# Fitting a nanobody to an exposed stretch of a cupin

An exposed stretch of protein backbone poses a chemical problem: water already satisfies its hydrogen-bonding groups, so a binder must replace those bonds while fitting the neighbouring side chains. Here that stretch lies near the C-terminal end of a cupin sequence from Alphaproteobacteria.

Target: MVLSFITSTPALADNQAGSDYARVVPVTKTEQTVTGQQIVYPAGNPNITSVVVTLQPGEETGRHLHSVPTFGYILDGELAISYEGSPEKTFKAGDGFVEALHTWHNGRAVGEKPVRILAVFIGSDAAPAVTRP

Starting nanobody: QVQLQESGGGLVQPGGSLRLSCAASGSNDPTLRNGWYRQDPGKGRELVALIKSSGSTNYAGSVKGRFTISRDNAKNTVYLEMSSLKPEDTAVYYCNALILIFRILQVEFWGQGTQVTVSS

Folding the sequences together gives this model.
Amino acid sequence: MVLSFITSTPALADNQAGSDYARVVPVTKTEQTVTGQQIVYPAGNPNITSVVVTLQPGEETGRHLHSVPTFGYILDGELAISYEGSPEKTFKAGDGFVEALHTWHNGRAVGEKPVRILAVFIGSDAAPAVTRP
Amino acid sequence: QVQLQESGGGLVQPGGSLRLSCAASGSNDPTLRNGWYRQDPGKGRELVALIKSSGSTNYAGSVKGRFTISRDNAKNTVYLEMSSLKPEDTAVYYCNALILIFRILQVEFWGQGTQVTVSS
């Protein structure tokens, strides 16, 4: 029977050469936030929230702070975060970090590409994930 | 854009009463909790009263029995009834709201504050 023609690409399936099992890749291990604060878990009943945030070029998160540990992971693009009282930091795809606690900050997409961020708020029912001015 | 607007502050004699109001606008997202906080110059904000969407309330010990928090859902407004006022109640009073954005993210918003001054 005639086979369908398949255009090959340089990229191969996830399980090409090697194995069906992916190696563990470290992303984050820390006791401190990106600005050097000690991480403290909130009191109260657990309330973990995760979202994917997309910022188009020219968009910003706006000035905000977190009262709970917030893990960020850059899915695509590059993020710059300005902090009140600390130097600006940038993060690119594959970077993970724990955001500053109780520190006003503002994130923006770097360059002409969108940035996509997985944000995980390790929170409780007694504390907000985000505080706006 | 969520906005909280306080009103009702002013100058009052010791033993007097005031009613603070906080009107919310700019969002149809559910409010999980409202609060009143107060702040002396150069200090952090201290909790005065909370009201949850369930109607349950919590008060700072220093205001129990003198202050009452309430909410009018139809007007999207929260109130602080203050009675038996003392000079130590002098502060800028801020309302806040904890709002559930996109049905998942708990976001806290603040008003700009209203001055309450208790002096003879």

All structures and binding effects here come from computation, not measurement. Numbering is sequential along each chain and follows no antibody scheme.

Initially, Q106 and E108 in the binder's CDR3 loop pair their backbones with target A129, V130 and R132. Each mutant is built from and compared with the reference, the best design so far. Replacements are always in the binder, and in CDR3 unless noted.

## R33->W/Q106->Y/E108->L

The thing to know about R33->W/Q106->Y/E108->L is that it greatly weakens the predicted interaction. In the reference, R33 in CDR1 grazes target A126, Q106 and E108 pair with the target's backbone, and E108 hydrogen-bonds to target T131. Leucine has no polar side-chain group, but the mutant cannot be placed reliably, and no single replacement can be blamed.

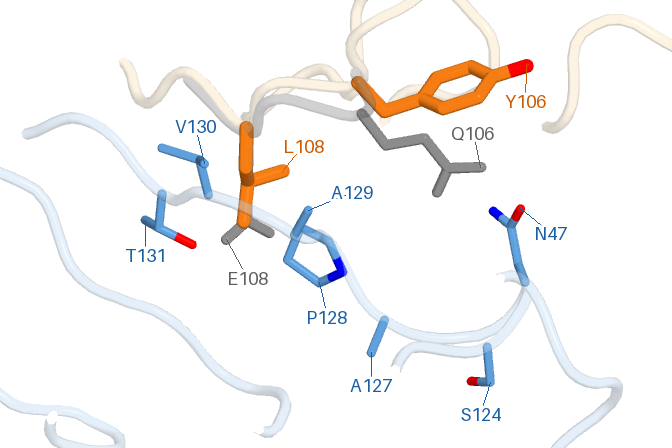
Q106->Y/E108->L overlaid on the reference pose near target A127 to T131, with old side chains gray, new ones orange and target residues blue. Here and below, any dashes link polar atoms that lie close in one sampled model; the text goes by what most predictions agree on, which may be fewer bonds.

## T31->V

Introducing T31->V keeps predicted affinity about the same. Neither threonine nor the similarly shaped valine touches the target steadily from this CDR1 position. The reference stays.

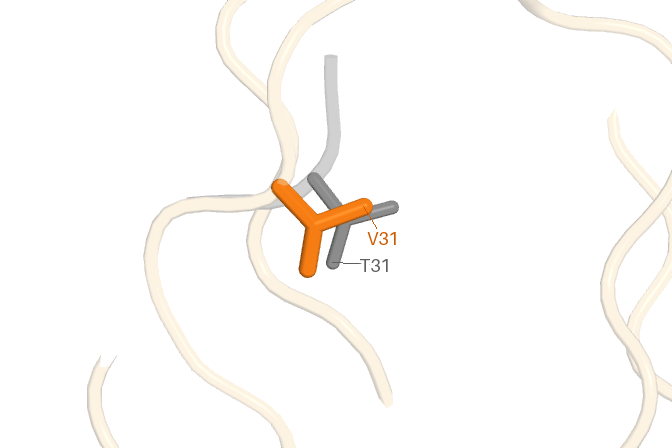
T31->V, with no target residue close enough to draw.

## R33->S

In terms of predicted binding, R33->S is a large step backward, leaving no dependable pose. Arginine's glancing contact with target A126 does not explain this; it may instead support the binder's loop conformation.

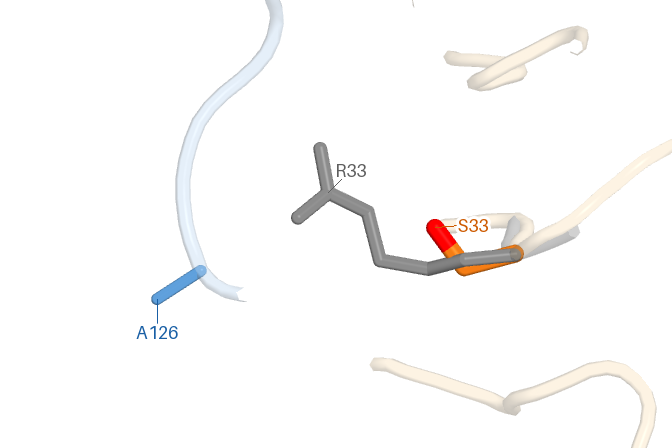
R33->S overlaid on the reference pose near target A126.

## Q106->W/V107->I

Modelled binding by Q106->W/V107->I trails the reference badly. Q106 pairs with target A129 and V130, while V107 rests against V130 and R132. The mutant's placement is uncertain, so crowding of this paired segment is only a possibility.

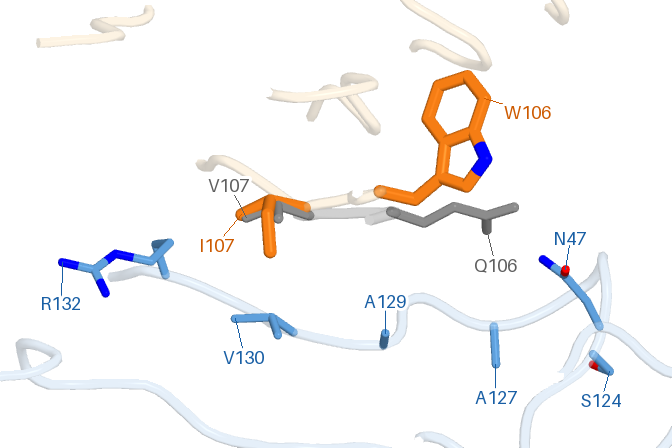
Q106->W/V107->I overlaid on the reference pose near target A129, V130 and R132.

## L98->A/L105->F/V107->F

L98->A/L105->F/V107->F sharply weakens the predicted interaction. The original side chains cover target P128, F121, V130 and R132, and no trustworthy arrangement replaces them. Trimming one while enlarging two may spoil the fit, even though all remain nonpolar.

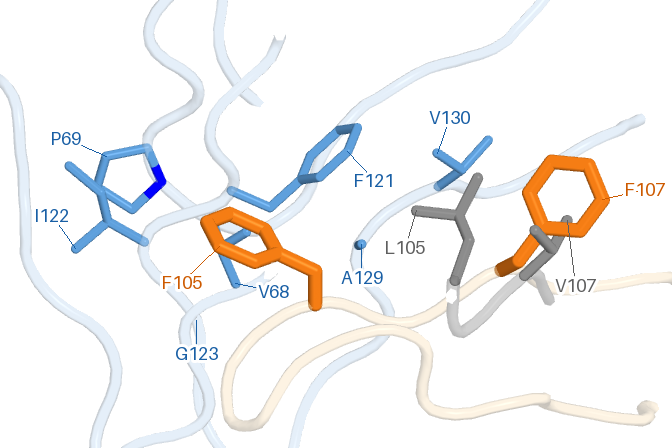
L105->F/V107->F overlaid on the reference pose near target F121 and V130.

## L98->W

Introducing L98->W raises predicted affinity, and this mutant becomes the reference. Leucine touches only target P128, whereas tryptophan spans A126, A127 and P128. Its broad ring plausibly suits a loop of small, nonpolar residues. Binder Q106 also gains contact with P128 and a hydrogen bond to the A127 backbone.

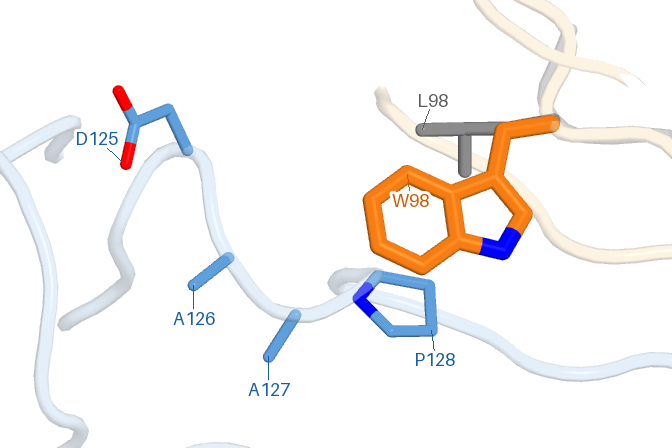
L98->W beside target D125 to P128.

## L105->K/Q106->R/F109->W

For predicted binding, L105->K/Q106->R/F109->W is a major setback. In the reference, L105 lies against target V51 and F121, Q106 engages A127 to V130, and F109 meets R132. The mutant has no reliable pose. Placing charged lysine on a nonpolar patch is one possible cause.

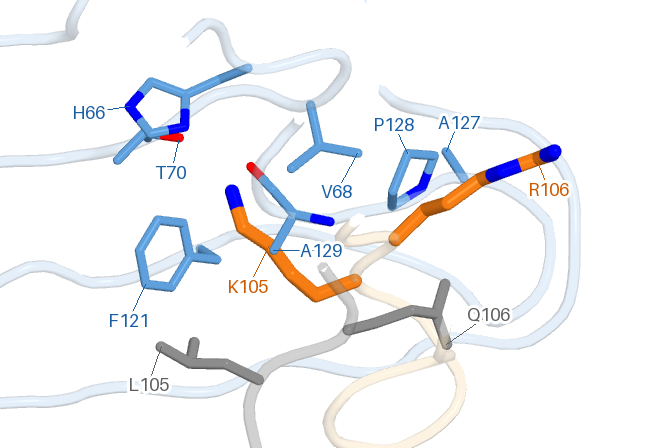
L105->K/Q106->R overlaid on the reference pose near target F121, P128 and A129.

## I101->E/L105->I

Computed binding by I101->E/L105->I surpasses the reference, and both replacements carry forward. I101 has no steady partner, but E101 forms a salt bridge with target R132. I105 keeps leucine's contacts with target V51 and F121. Meanwhile, binder Q106 gains a hydrogen bond to target N47 and loses its packing against P128. Either charge pairing or altered nonpolar shape could account for the gain.

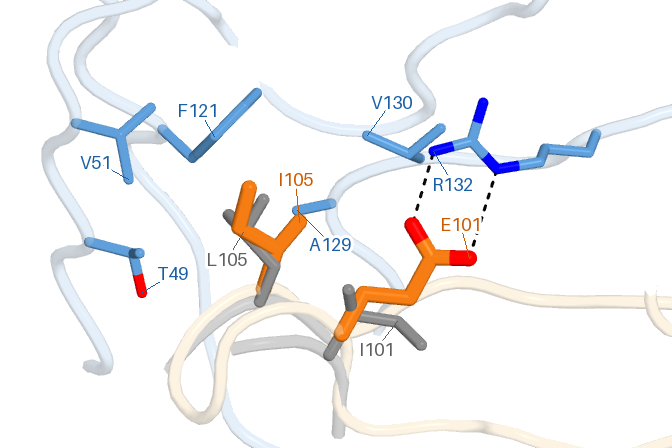
I101->E/L105->I near target V51, F121 and R132.

## I104->V/Q106->S/F109->Y

The thing to know about I104->V/Q106->S/F109->Y is that it strengthens the predicted interaction, making it the reference. V104 and Y109 retain contact with target T49 and R132, respectively. S106 keeps the backbone pairing but trades glutamine's hydrogen bonds to target N47, S124 and A127 for one to the A129 backbone. Binder E101 loses its salt bridge. Serine may brace the pairing locally, though its contribution is not isolated.

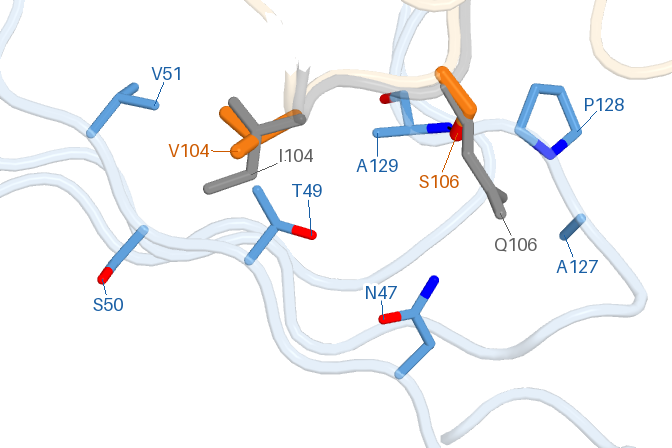
I104->V/Q106->S near target N47, T49 and A129.

## S106->R/Y109->K

Introducing S106->R/Y109->K lowers predicted affinity. R106 loses serine's extra bond to target A129, but bonds to the S124 and A127 backbones and touches D125 and P128. K109 stays against target R132 and bonds to the P133 backbone. Binder Q1 also reaches R132, and the E101 salt bridge returns. These added contacts do not explain the decline; immobilizing and desolvating long, charged side chains may outweigh them.

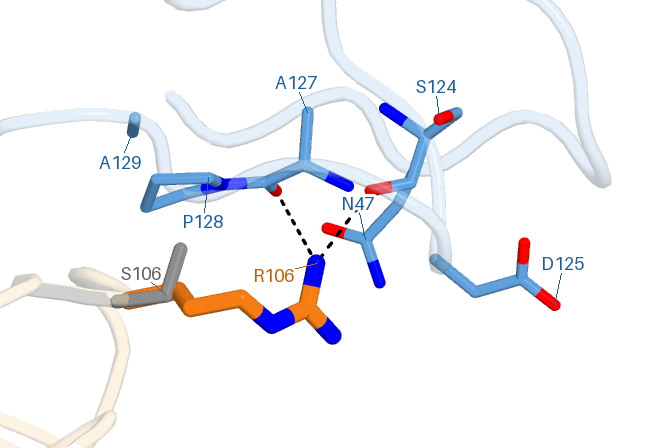
S106->R near target S124, D125, A127 and P128.

## E108->D/Y109->F

In terms of modelled binding, E108->D/Y109->F is a large step backward. E108 contacts target P128 and T131, and Y109 meets R132, but the mutant's position is unresolved. Since earlier references accommodate F109, suspicion falls on aspartate, which keeps the charge but may be too short to hydrogen-bond to T131.

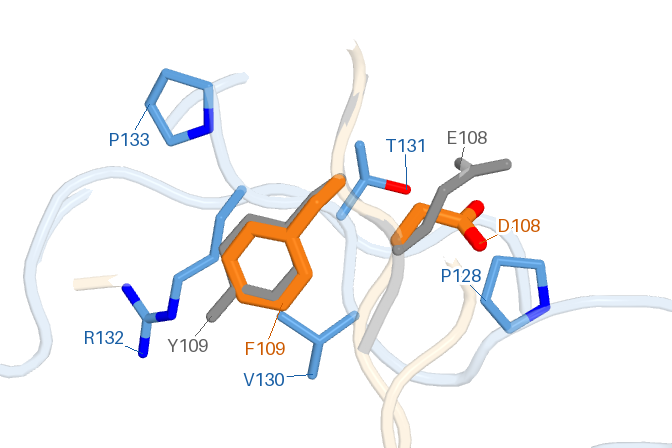
E108->D/Y109->F overlaid on the reference pose near target P128, T131 and R132.

## S106->T

Predicted binding by S106->T resembles that of the reference. Threonine preserves the backbone pairing and exchanges serine's extra bond to target A129 for packing against P128, apparently an even trade. S106 stays.

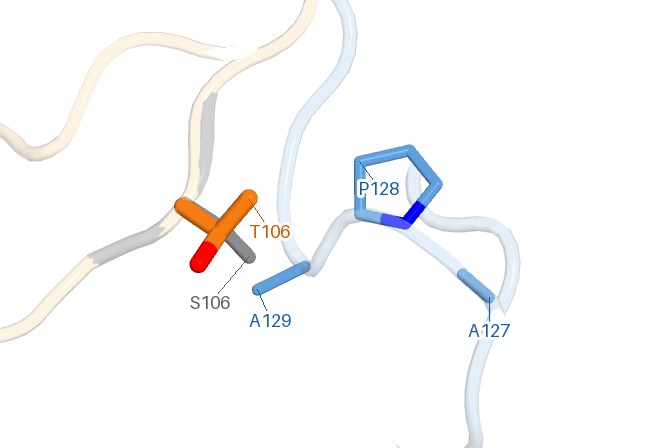
S106->T beside target A127, P128 and A129.

## V104->D/S106->I/V107->W

V104->D/S106->I/V107->W greatly weakens the computed interaction. D104 gives up packing against target T49 for a backbone hydrogen bond with N47. I106 touches target D125 and P128 but lacks serine's extra bond, while W107 still meets V130 and R132. The binder shifts, and its I105 leaves target V51, suggesting that added charge or bulk disrupts the nonpolar fit.

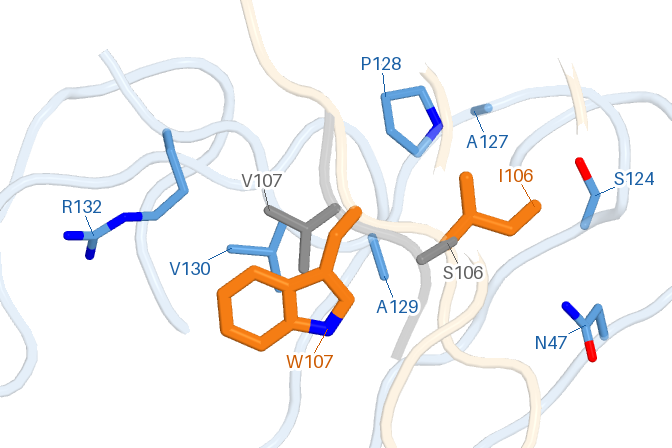
S106->I/V107->W near target P128, V130 and R132.

## W98->L

Introducing W98->L lowers predicted affinity. Leucine retains target P128 but loses A126 and A127. This isolated reversal supports the inference that covering the loop matters, even after other positions have changed.

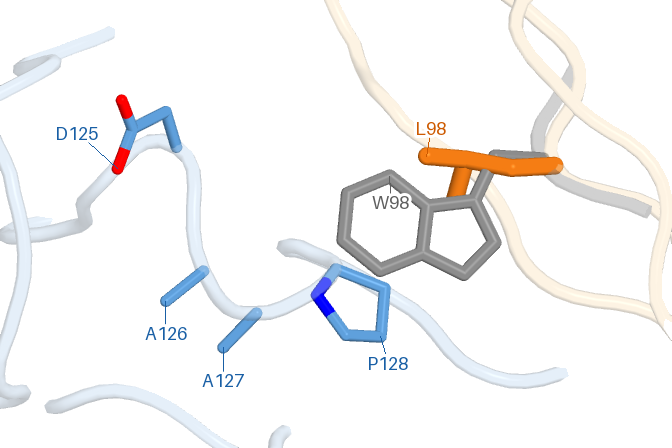
W98->L beside target D125 to P128.

## I105->V

For predicted binding, I105->V is neither a clear gain nor a loss. The shorter valine keeps target F121 but loses V51, suggesting that the latter contact is dispensable. The reference retains I105.

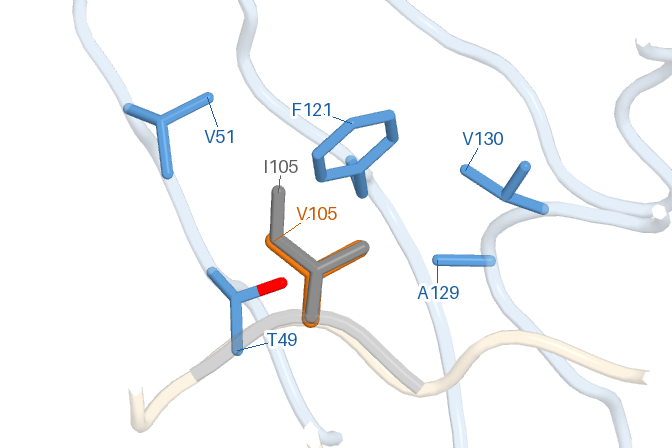
I105->V near target V51 and F121.

## W98->F/E108->H

Modelled binding by W98->F/E108->H falls far behind the reference. F98 covers target A127 and P128 but misses A126. H108 preserves glutamate's packing and backbone pairing, yet loses the hydrogen bond to target T131. Either loss may matter, and the returning salt bridge from binder E101 to target R132 does not compensate.

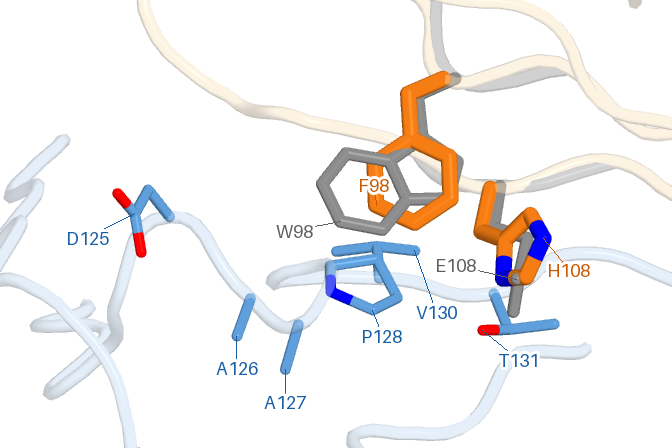
W98->F/E108->H near target A126, P128 and T131.

## What this target wants

The best design carries L98->W/I101->E/I104->V/L105->I/Q106->S/F109->Y. It is predicted to bind far better than the start, with a confidently modelled interface.

Final nanobody: QVQLQESGGGLVQPGGSLRLSCAASGSNDPTLRNGWYRQDPGKGRELVALIKSSGSTNYAGSVKGRFTISRDNAKNTVYLEMSSLKPEDTAVYYCNAWILEFRVISVEYWGQGTQVTVSS

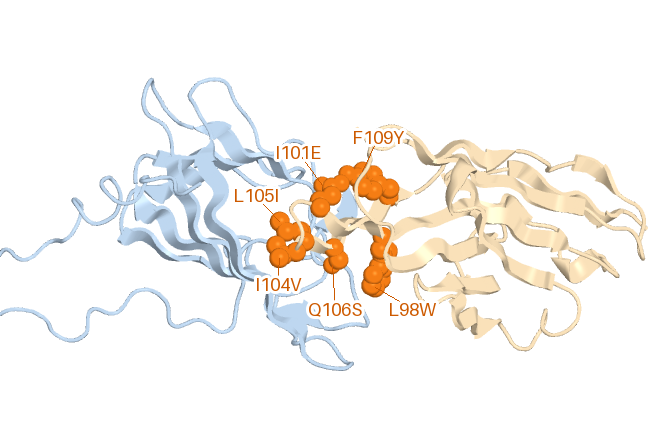
The final complex, with the target pale blue, the binder pale orange and side chains that differ from the start as orange spheres.

The predictions favor a CDR3 whose positions 106 and 108 pair with the backbone of target A129, V130 and R132. They prefer a small hydroxyl-bearing residue, serine or threonine, at 106, and glutamate at 108 to reach target T131, although 108 is never changed alone. The clearest individual gain is tryptophan at 98, covering target A126 to P128.

Around that core, they favor modest aliphatic side chains at binder 104, 105 and 107, against target T49, F121 and V130, and phenylalanine or tyrosine at 109 against R132. Binder R33 is worth keeping despite its marginal contact, whereas the E101 salt bridge is no reliable sign of improvement. On the evidence of combined replacements, the predictions argue against adding charge or large rings across binder positions 104 to 107.